Ranking nanobody variants against ClpS

The target is the ATP-dependent Clp protease adapter protein ClpS.

Target sequence: MPRNTSHEHDHGLMVEASKPEVAPPPRYQVLLLNDDYTPMDFVVTVLEQFFNLNLEQATQIMLHVHTRGRGVCGVYSREVAESKVAQVNEFSRMNQHPLLCTMEQA

Starting nanobody, numbered sequentially along the chain: QVQLQESGGGLVQAGGSLRLSCAASGYSFSRYVMAWYRQAPGKEREFVAAIAPGGVTDYADSVKGRFTISRDNAKNTVYLQMNSLKPEDTAVYYCAAADNSGRLNFDYWGQGTQVTVSS

Co-folded model of the target and the binder:
């Protein structure tokens, strides 16, 4: 008797099942870009302070930024990545350094 | 203010080893990030390895596991131990230095030493 696709009428409920469970949310990587003016030890300070990295990890990423032009500092949800980018750029400008932090989908 | 002199290059057969040295003159060697770059004929200069004042290292993927960078601050010298050499490693190898508290670029370069790997 269910004629019409019974569950077609449940369809809004069942057919429209939530999508978040199907695929994980996109992740974003936060990067530092090399420049000719920011001191290396300032870059290490930024990495330790904002990315919860120890000295060895921060130095590794600083070397990568310095030698390859850019380096990934961490991978986060979109909102966390946006917050990290804003905080690092503000901190850098307050300390009068041109260091640029950016993000891109991982 | 810093002068860099490479040595230890030469001709070696594939599978062999060489150790390059880079002697630095000038003040404050212990503050510098030291690096090796190489340039093969017809190619752009490429990164090989770097070592920070505290001993943290980084390597290009093409040399990882075969090359080892090290430094001796007492001798103001950085080394590149190159094992399992391949013909593709043939290049002029350059030592470079950057002040850790200065700008984020390599300010000082050596004249280079030739490494030739024959099959």
């Amino acid at each position: 008797m269910p004629r019409n696709t019974s569950h077609e009428h449940d369809h809004g409920l069942m057919v429209e099942a939530s999508k978040p469970e199907v695929a994980p949310p996109p992740r974003y990587q936060v990067l530092l870009l090399n420049d000719d003016y920011t001191p290396m030890d300032f870059v290490v300070t930024v990495l330790e302070q904002f990315f919860n990295l120890n000295l060895e990890q921060a130095t590794q990423i600083m070397l990568h930024v310095h030698t390859r032009g850019r380096g990934v500092c961490g991978v986060y949800s979109r909102e966390v990545a946006e917050s990290k980018v804003a905080q690092v750029n503000e901190f850098s400008r307050m300390n009068q350094h041109p260091l640029l932090c950016t993000m891109e989908q991982a | 203010q810093v002068q860099l002199q490479e040595s230890g290059g030469g001709l070696v057969q594939a599978g062999g080893s060489l150790r390059l040295s880079c002697a630095a003159s000038g003040y404050s060697f212990s503050r510098y990030v030291m690096a090796w770059y190489r340039q093969a004929p017809g190619k752009e200069r490429e990164f090989v390895a770097a070592i920070a004042p505290g001993g943290v290292t980084d390597y290009a993927d093409s040399v990882k596991g075969r090359f080892t960078i090290s430094r001796d601050n007492a001798k103001n010298t950085v080394y590149l131990q190159m094992n399992s050499l391949k013909p593709e490693d043939t290049a002029v190898y350059y030592c470079a230095a950057a002040d850790n508290s200065g700008r984020l670029n390599f300010d000082y370069w050596g004249q280079g030493t030739q490494v030739t790997v024959s099959s």

All structures and changes in binding described here are predictions rather than measurements.

The first mutant, D58W+R103Q, ranks far worse than the start. The binder's Asp58, in CDR2, hydrogen-bonds to target Gln60 and forms a salt bridge with target Arg68, while Arg103, in CDR3, lies against target Asp36 and Tyr37. Both edits remove a charge that complements the target, but with no reliable pose for the mutant, neither can be singled out. The start remains the working design.

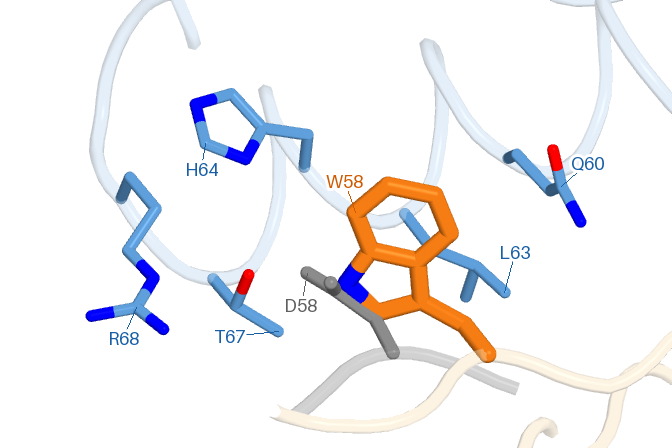
D58W, with the old side chain gray, the new one orange, and target Gln60, Leu63, His64, Thr67 and Arg68 blue. Throughout, dashed lines are the polar contacts of just the one model drawn; the text goes by what most predictions agree on, which may be fewer bonds.

A52I is predicted to weaken binding. Ala52 in CDR2 only grazes Thr59 and Leu63 on a target helix. The mutant cannot be placed with confidence, possibly because a branched side chain needs more room than this gap offers.

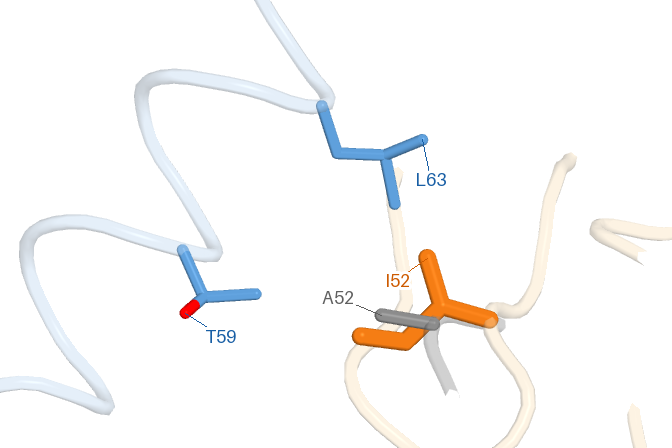
A52I beside target Thr59 and Leu63.

With V56N, the modelled interaction gets weaker. Val56 in CDR2 rests on target Glu56, Thr59 and Gln60, and asparagine yields no dependable pose. Those neighbors are polar, but valine probably covers their carbon-rich parts, a job less suited to an amide.

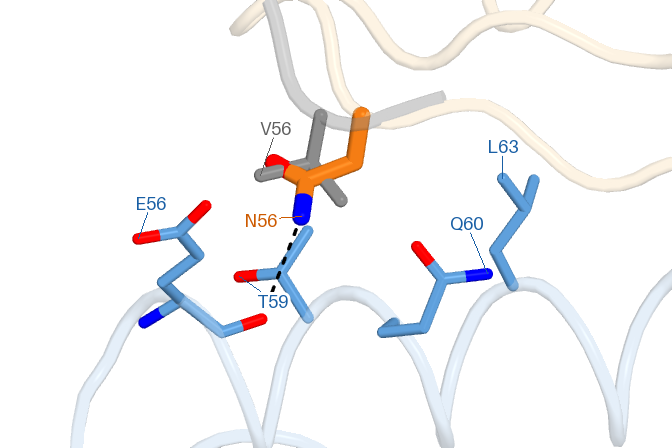
V56N with target Glu56, Thr59, Gln60 and Leu63.

G102S+F106L ranks better and becomes the working design. In CDR3, Gly102 skims target Thr38, Pro39 and Met40, whereas serine brushes only Pro39. Leu106 gives up the phenylalanine's packing on target His66. These contacts do not explain the gain.

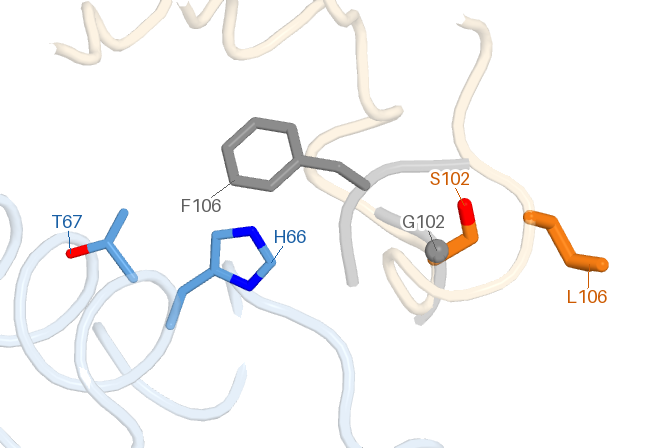
G102S+F106L, shown with target His66 and Thr67.

A52F makes the modelled interaction much weaker. The binder's Ala52 now sits against target Leu63, and phenylalanine leaves the pose uncertain. Together with the isoleucine result, this suggests a tight space where added bulk is costly.

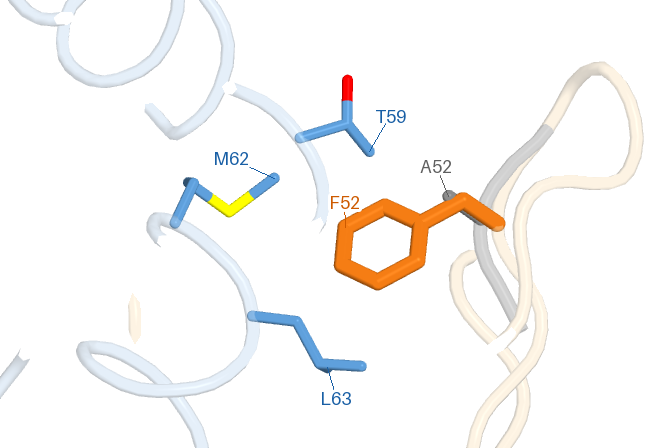
A52F near target Thr59, Met62 and Leu63.

V56R+R103H ranks far worse, with no trustworthy pose. It replaces the compact valine on the target helix with a long, charged residue. It also removes Arg103, which in the working design hydrogen-bonds to target Asn34 and the Asp35 backbone and lies along Asp36, Tyr37 and Thr38. Either change could be responsible.

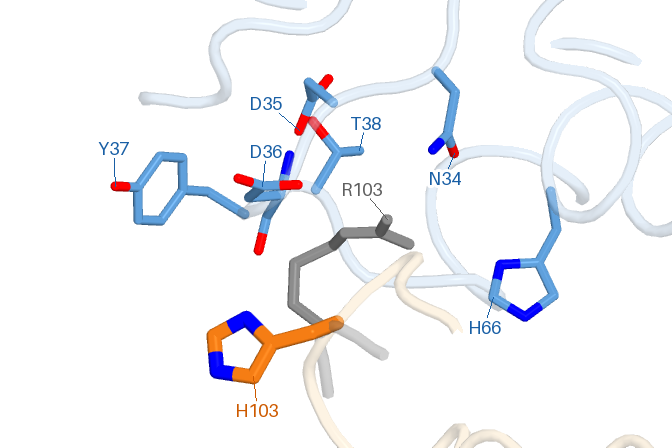
R103H with target Asn34 through Thr38 and His66.

L104W leaves predicted binding about the same and is not kept. Leu104 in CDR3 has no persistent contact in the working design, while tryptophan reaches target Met40, His66 and Thr67. The binder's Ser102 gains a backbone hydrogen bond to target Met40, but its Asn100 loses that bond and its Val33 leaves target Leu63. The gains and losses may cancel.

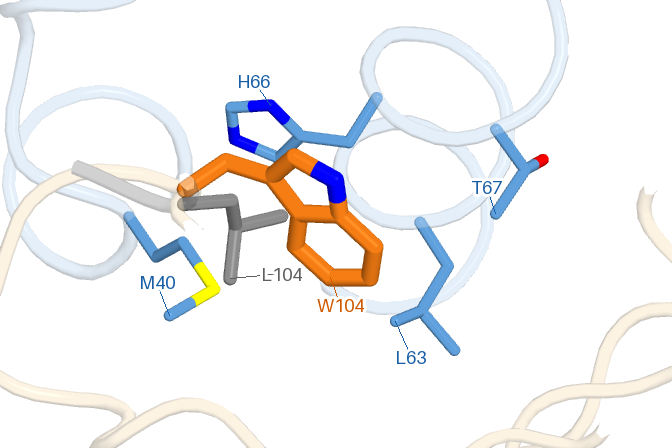
L104W among target Met40, Leu63, His66 and Thr67.

V33W is predicted to weaken binding greatly. Val33 in CDR1 makes hydrophobic contact with target Met40 and Leu63. Tryptophan is also hydrophobic, but gives no reliable placement and is probably too large.

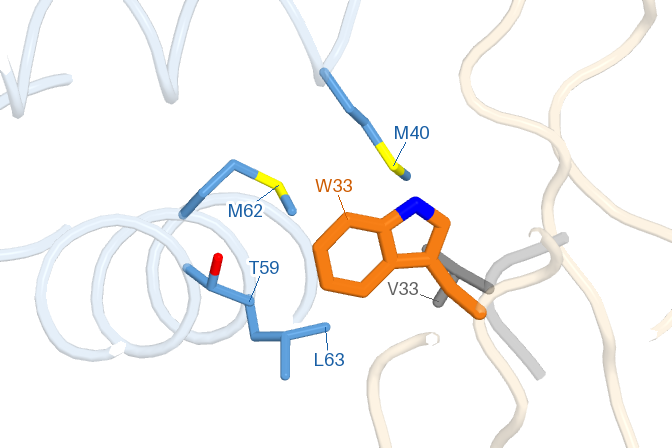
V33W with target Met40, Thr59, Met62 and Leu63.

D58H ranks worse. The binder's Asp58 hydrogen-bonds to target Gln60 and touches Leu63. Histidine retains both and adds hydrogen bonding and packing with target His64, yet the backbone of binder Tyr59 loses its bond to target Arg68. That loss, or the missing negative charge near Arg68, may outweigh the additions.

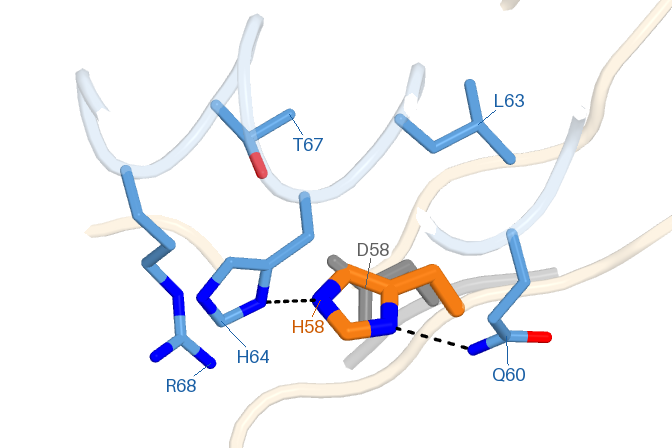
D58H beside target Gln60, Leu63, His64 and Arg68.

For R103T, the modelled interaction gets weaker. Threonine touches only target Pro39, abandoning the arginine's hydrogen bonds and packing from Asn34 to Thr38. This acidic target loop seems to suit a long, positively charged hydrogen-bond donor.

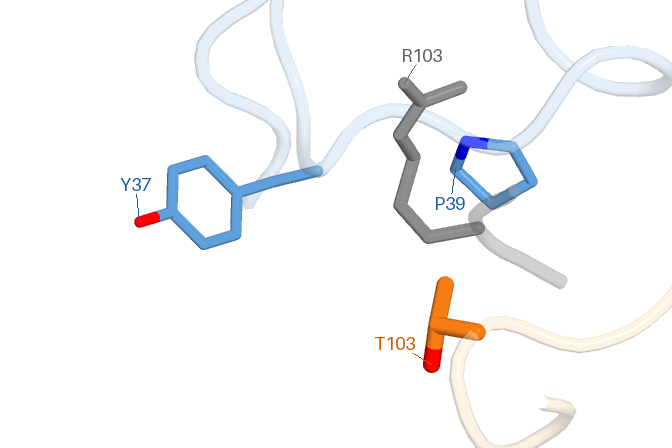
R103T near target Tyr37 and Pro39, with the old binder overlaid on the new pose.

V33F is predicted to weaken binding. The ring keeps the valine's contacts with target Met40 and Leu63 and adds Met62, but binder Asn100 loses its backbone bond to Met40. Extra bulk in CDR1 may disturb the seating of CDR3.

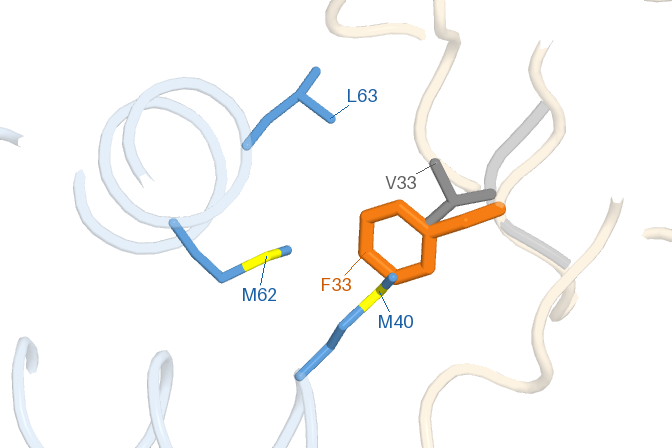
V33F against target Met40, Met62 and Leu63.

V56I+R103F ranks worse. Ile56 holds target Thr59 and Gln60 but not Glu56, and Phe103 lies on target Asp36 and Tyr37 without the arginine's hydrogen bonds or Thr38 contact. Elsewhere, binder Asp58 gains a bond to target His64, and binder Leu104 meets target Asn34 and Val43, apparently too little to compensate.

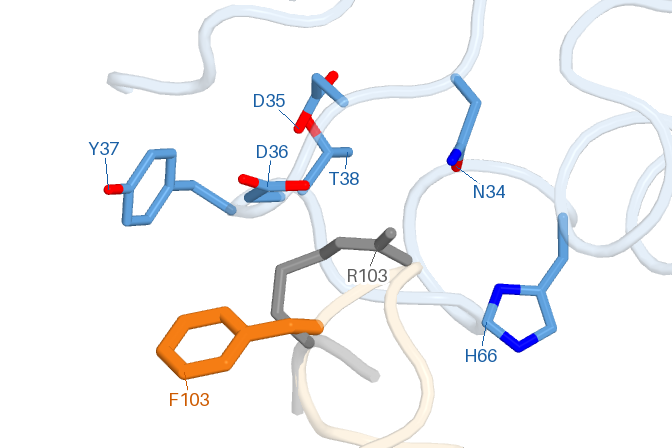
R103F alongside target Asn34 through Thr38 and His66.

With V56Y+N105R, the modelled interaction gets much weaker. A large ring replaces the valine on the target helix, and arginine replaces a CDR3 asparagine resting on target Asp36. Arginine near aspartate sounds attractive, but no dependable pose emerges to show a pairing or tell the edits apart.

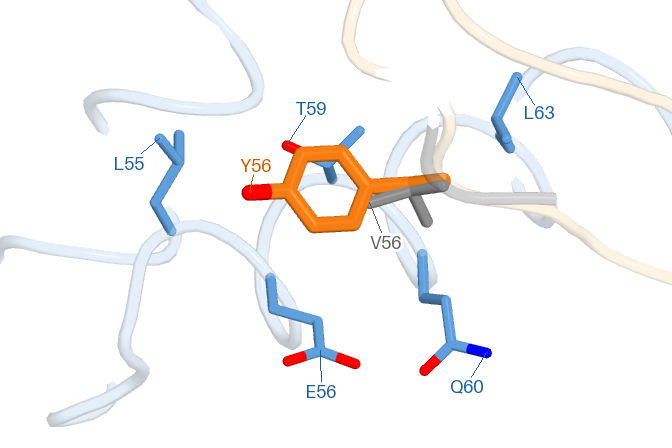
V56Y near target Leu55, Glu56, Thr59, Gln60 and Leu63.

N100V+S102Y+L104W is predicted to strengthen binding, and all three edits join the working design. Val100 keeps the asparagine's packing on target Met40 and backbone bond to Asp41, while the backbone bond to Met40 passes to binder Tyr102. Trp104 adds packing on target Met40 and His66, although binder Val33 loses touch with Met40. Since L104W alone is neutral, the gain seems to need one or both of the other edits.

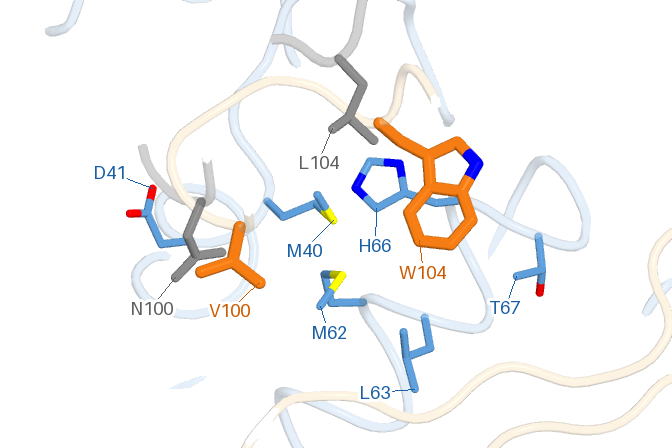
N100V+L104W with target Met40, Asp41, Met62, Leu63, His66 and Thr67.

V56W ranks far worse. The valine's fit against target Glu56, Thr59 and Gln60 gives way to an uncertain pose. Made alone, this edit offers more direct evidence that a large ring suits the site poorly.

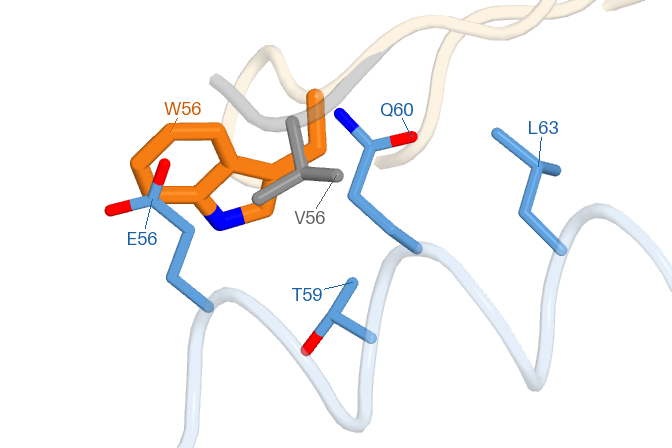
V56W beside target Glu56, Thr59, Gln60 and Leu63.

D58E makes the modelled interaction stronger and is carried forward. At this stage, binder Asp58 touches target Leu63, hydrogen-bonds to Thr67 and pairs with Arg68. Glutamate keeps Leu63 and the salt bridge, trades the Thr67 bond for bonds to Gln60 and His64, and packs against His64, while binder Ala52 loses its Leu63 contact. The extra methylene likely provides the reach histidine offers without sacrificing the charge.

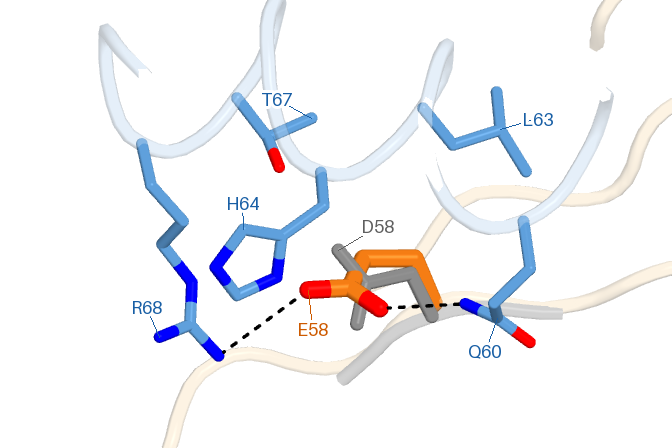
D58E among target Gln60, Leu63, His64, Thr67 and Arg68.

Y102I ranks better and is kept. Isoleucine lacks the tyrosine's backbone bond to target Met40 and only skims Tyr37 and Pro39. Binder Ala98 now meets target Met40, and binder Trp104 exchanges target Thr67 for Asn34 and Asp35, while binder Arg103 loses its hold on target Asp36. The contacts at position 102 do not explain the gain, which may come from CDR3 resettling.

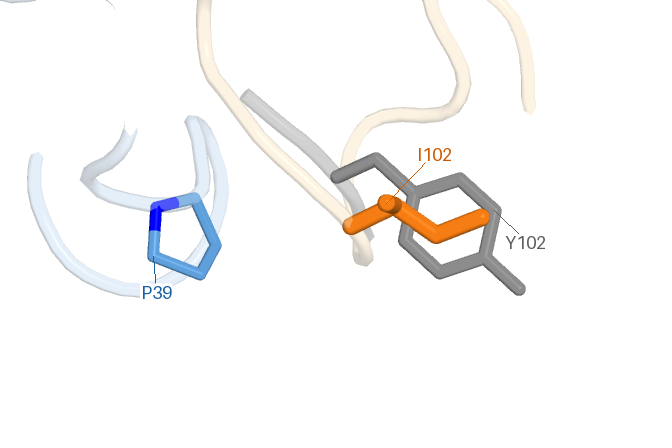
Y102I near target Pro39.

V56M+V100I+L106F is predicted to weaken binding greatly. The binder's Met56 and Ile100 keep their predecessors' partners, and Phe106 packs against target His66, which leucine only grazes. Binder Asn105 loses its backbone bond to target Asp36, hinting at a strained loop, but the contacts hardly account for so large a drop.

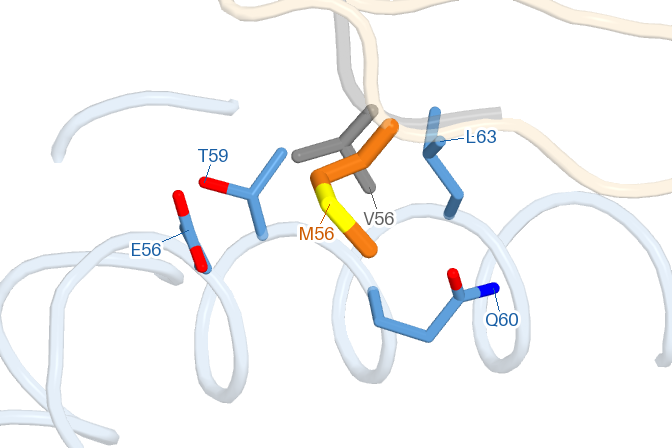
V56M with target Glu56, Thr59, Gln60 and Leu63.

The best design overall is D58E+N100V+G102I+L104W+F106L, which ranks far better than the start and has a confidently predicted interface.

Final sequence: QVQLQESGGGLVQAGGSLRLSCAASGYSFSRYVMAWYRQAPGKEREFVAAIAPGGVTEYADSVKGRFTISRDNAKNTVYLQMNSLKPEDTAVYYCAAADVSIRWNLDYWGQGTQVTVSS

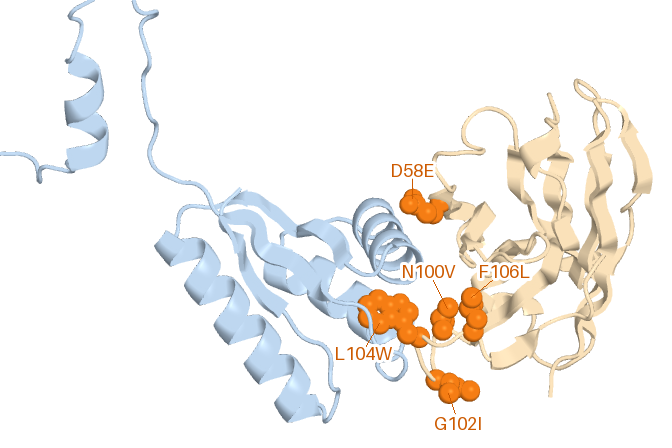
The final complex, with the target pale blue, the binder pale orange and side chains that differ from the start as orange spheres.

Along the target's helical face from Glu56 to Arg68, the predictions favor compact nonpolar binder residues: valine at 33 and 56, and alanine at 52. They prefer glutamate at binder position 58, where it reaches target Gln60, His64 and Arg68. The binder's Thr57 and Tyr59 backbones add hydrogen bonds, while framework Phe47 rests on target Thr67 and framework Asp61 pairs with target Arg68.

In CDR3, the favored arrangement uses the backbones of Val100, Trp104 and Asn105 to bond with the target stretch from Asp36 to Asp41. Alongside Val100 and Ile102, the large ring of Trp104 packs among target residues including Met40, Val43, Met62, Val65, His66 and Leu99. Arginine remains preferred at binder position 103, while Leu106 is supported only in combination.

The predictions argue against enlarging binder positions 33 or 52, putting an amide or a large ring at 56, removing the negative charge at 58, or replacing Arg103. They also caution against judging an edit by the contacts it adds, since several mutants gain packing, lose a backbone hydrogen bond elsewhere and rank worse.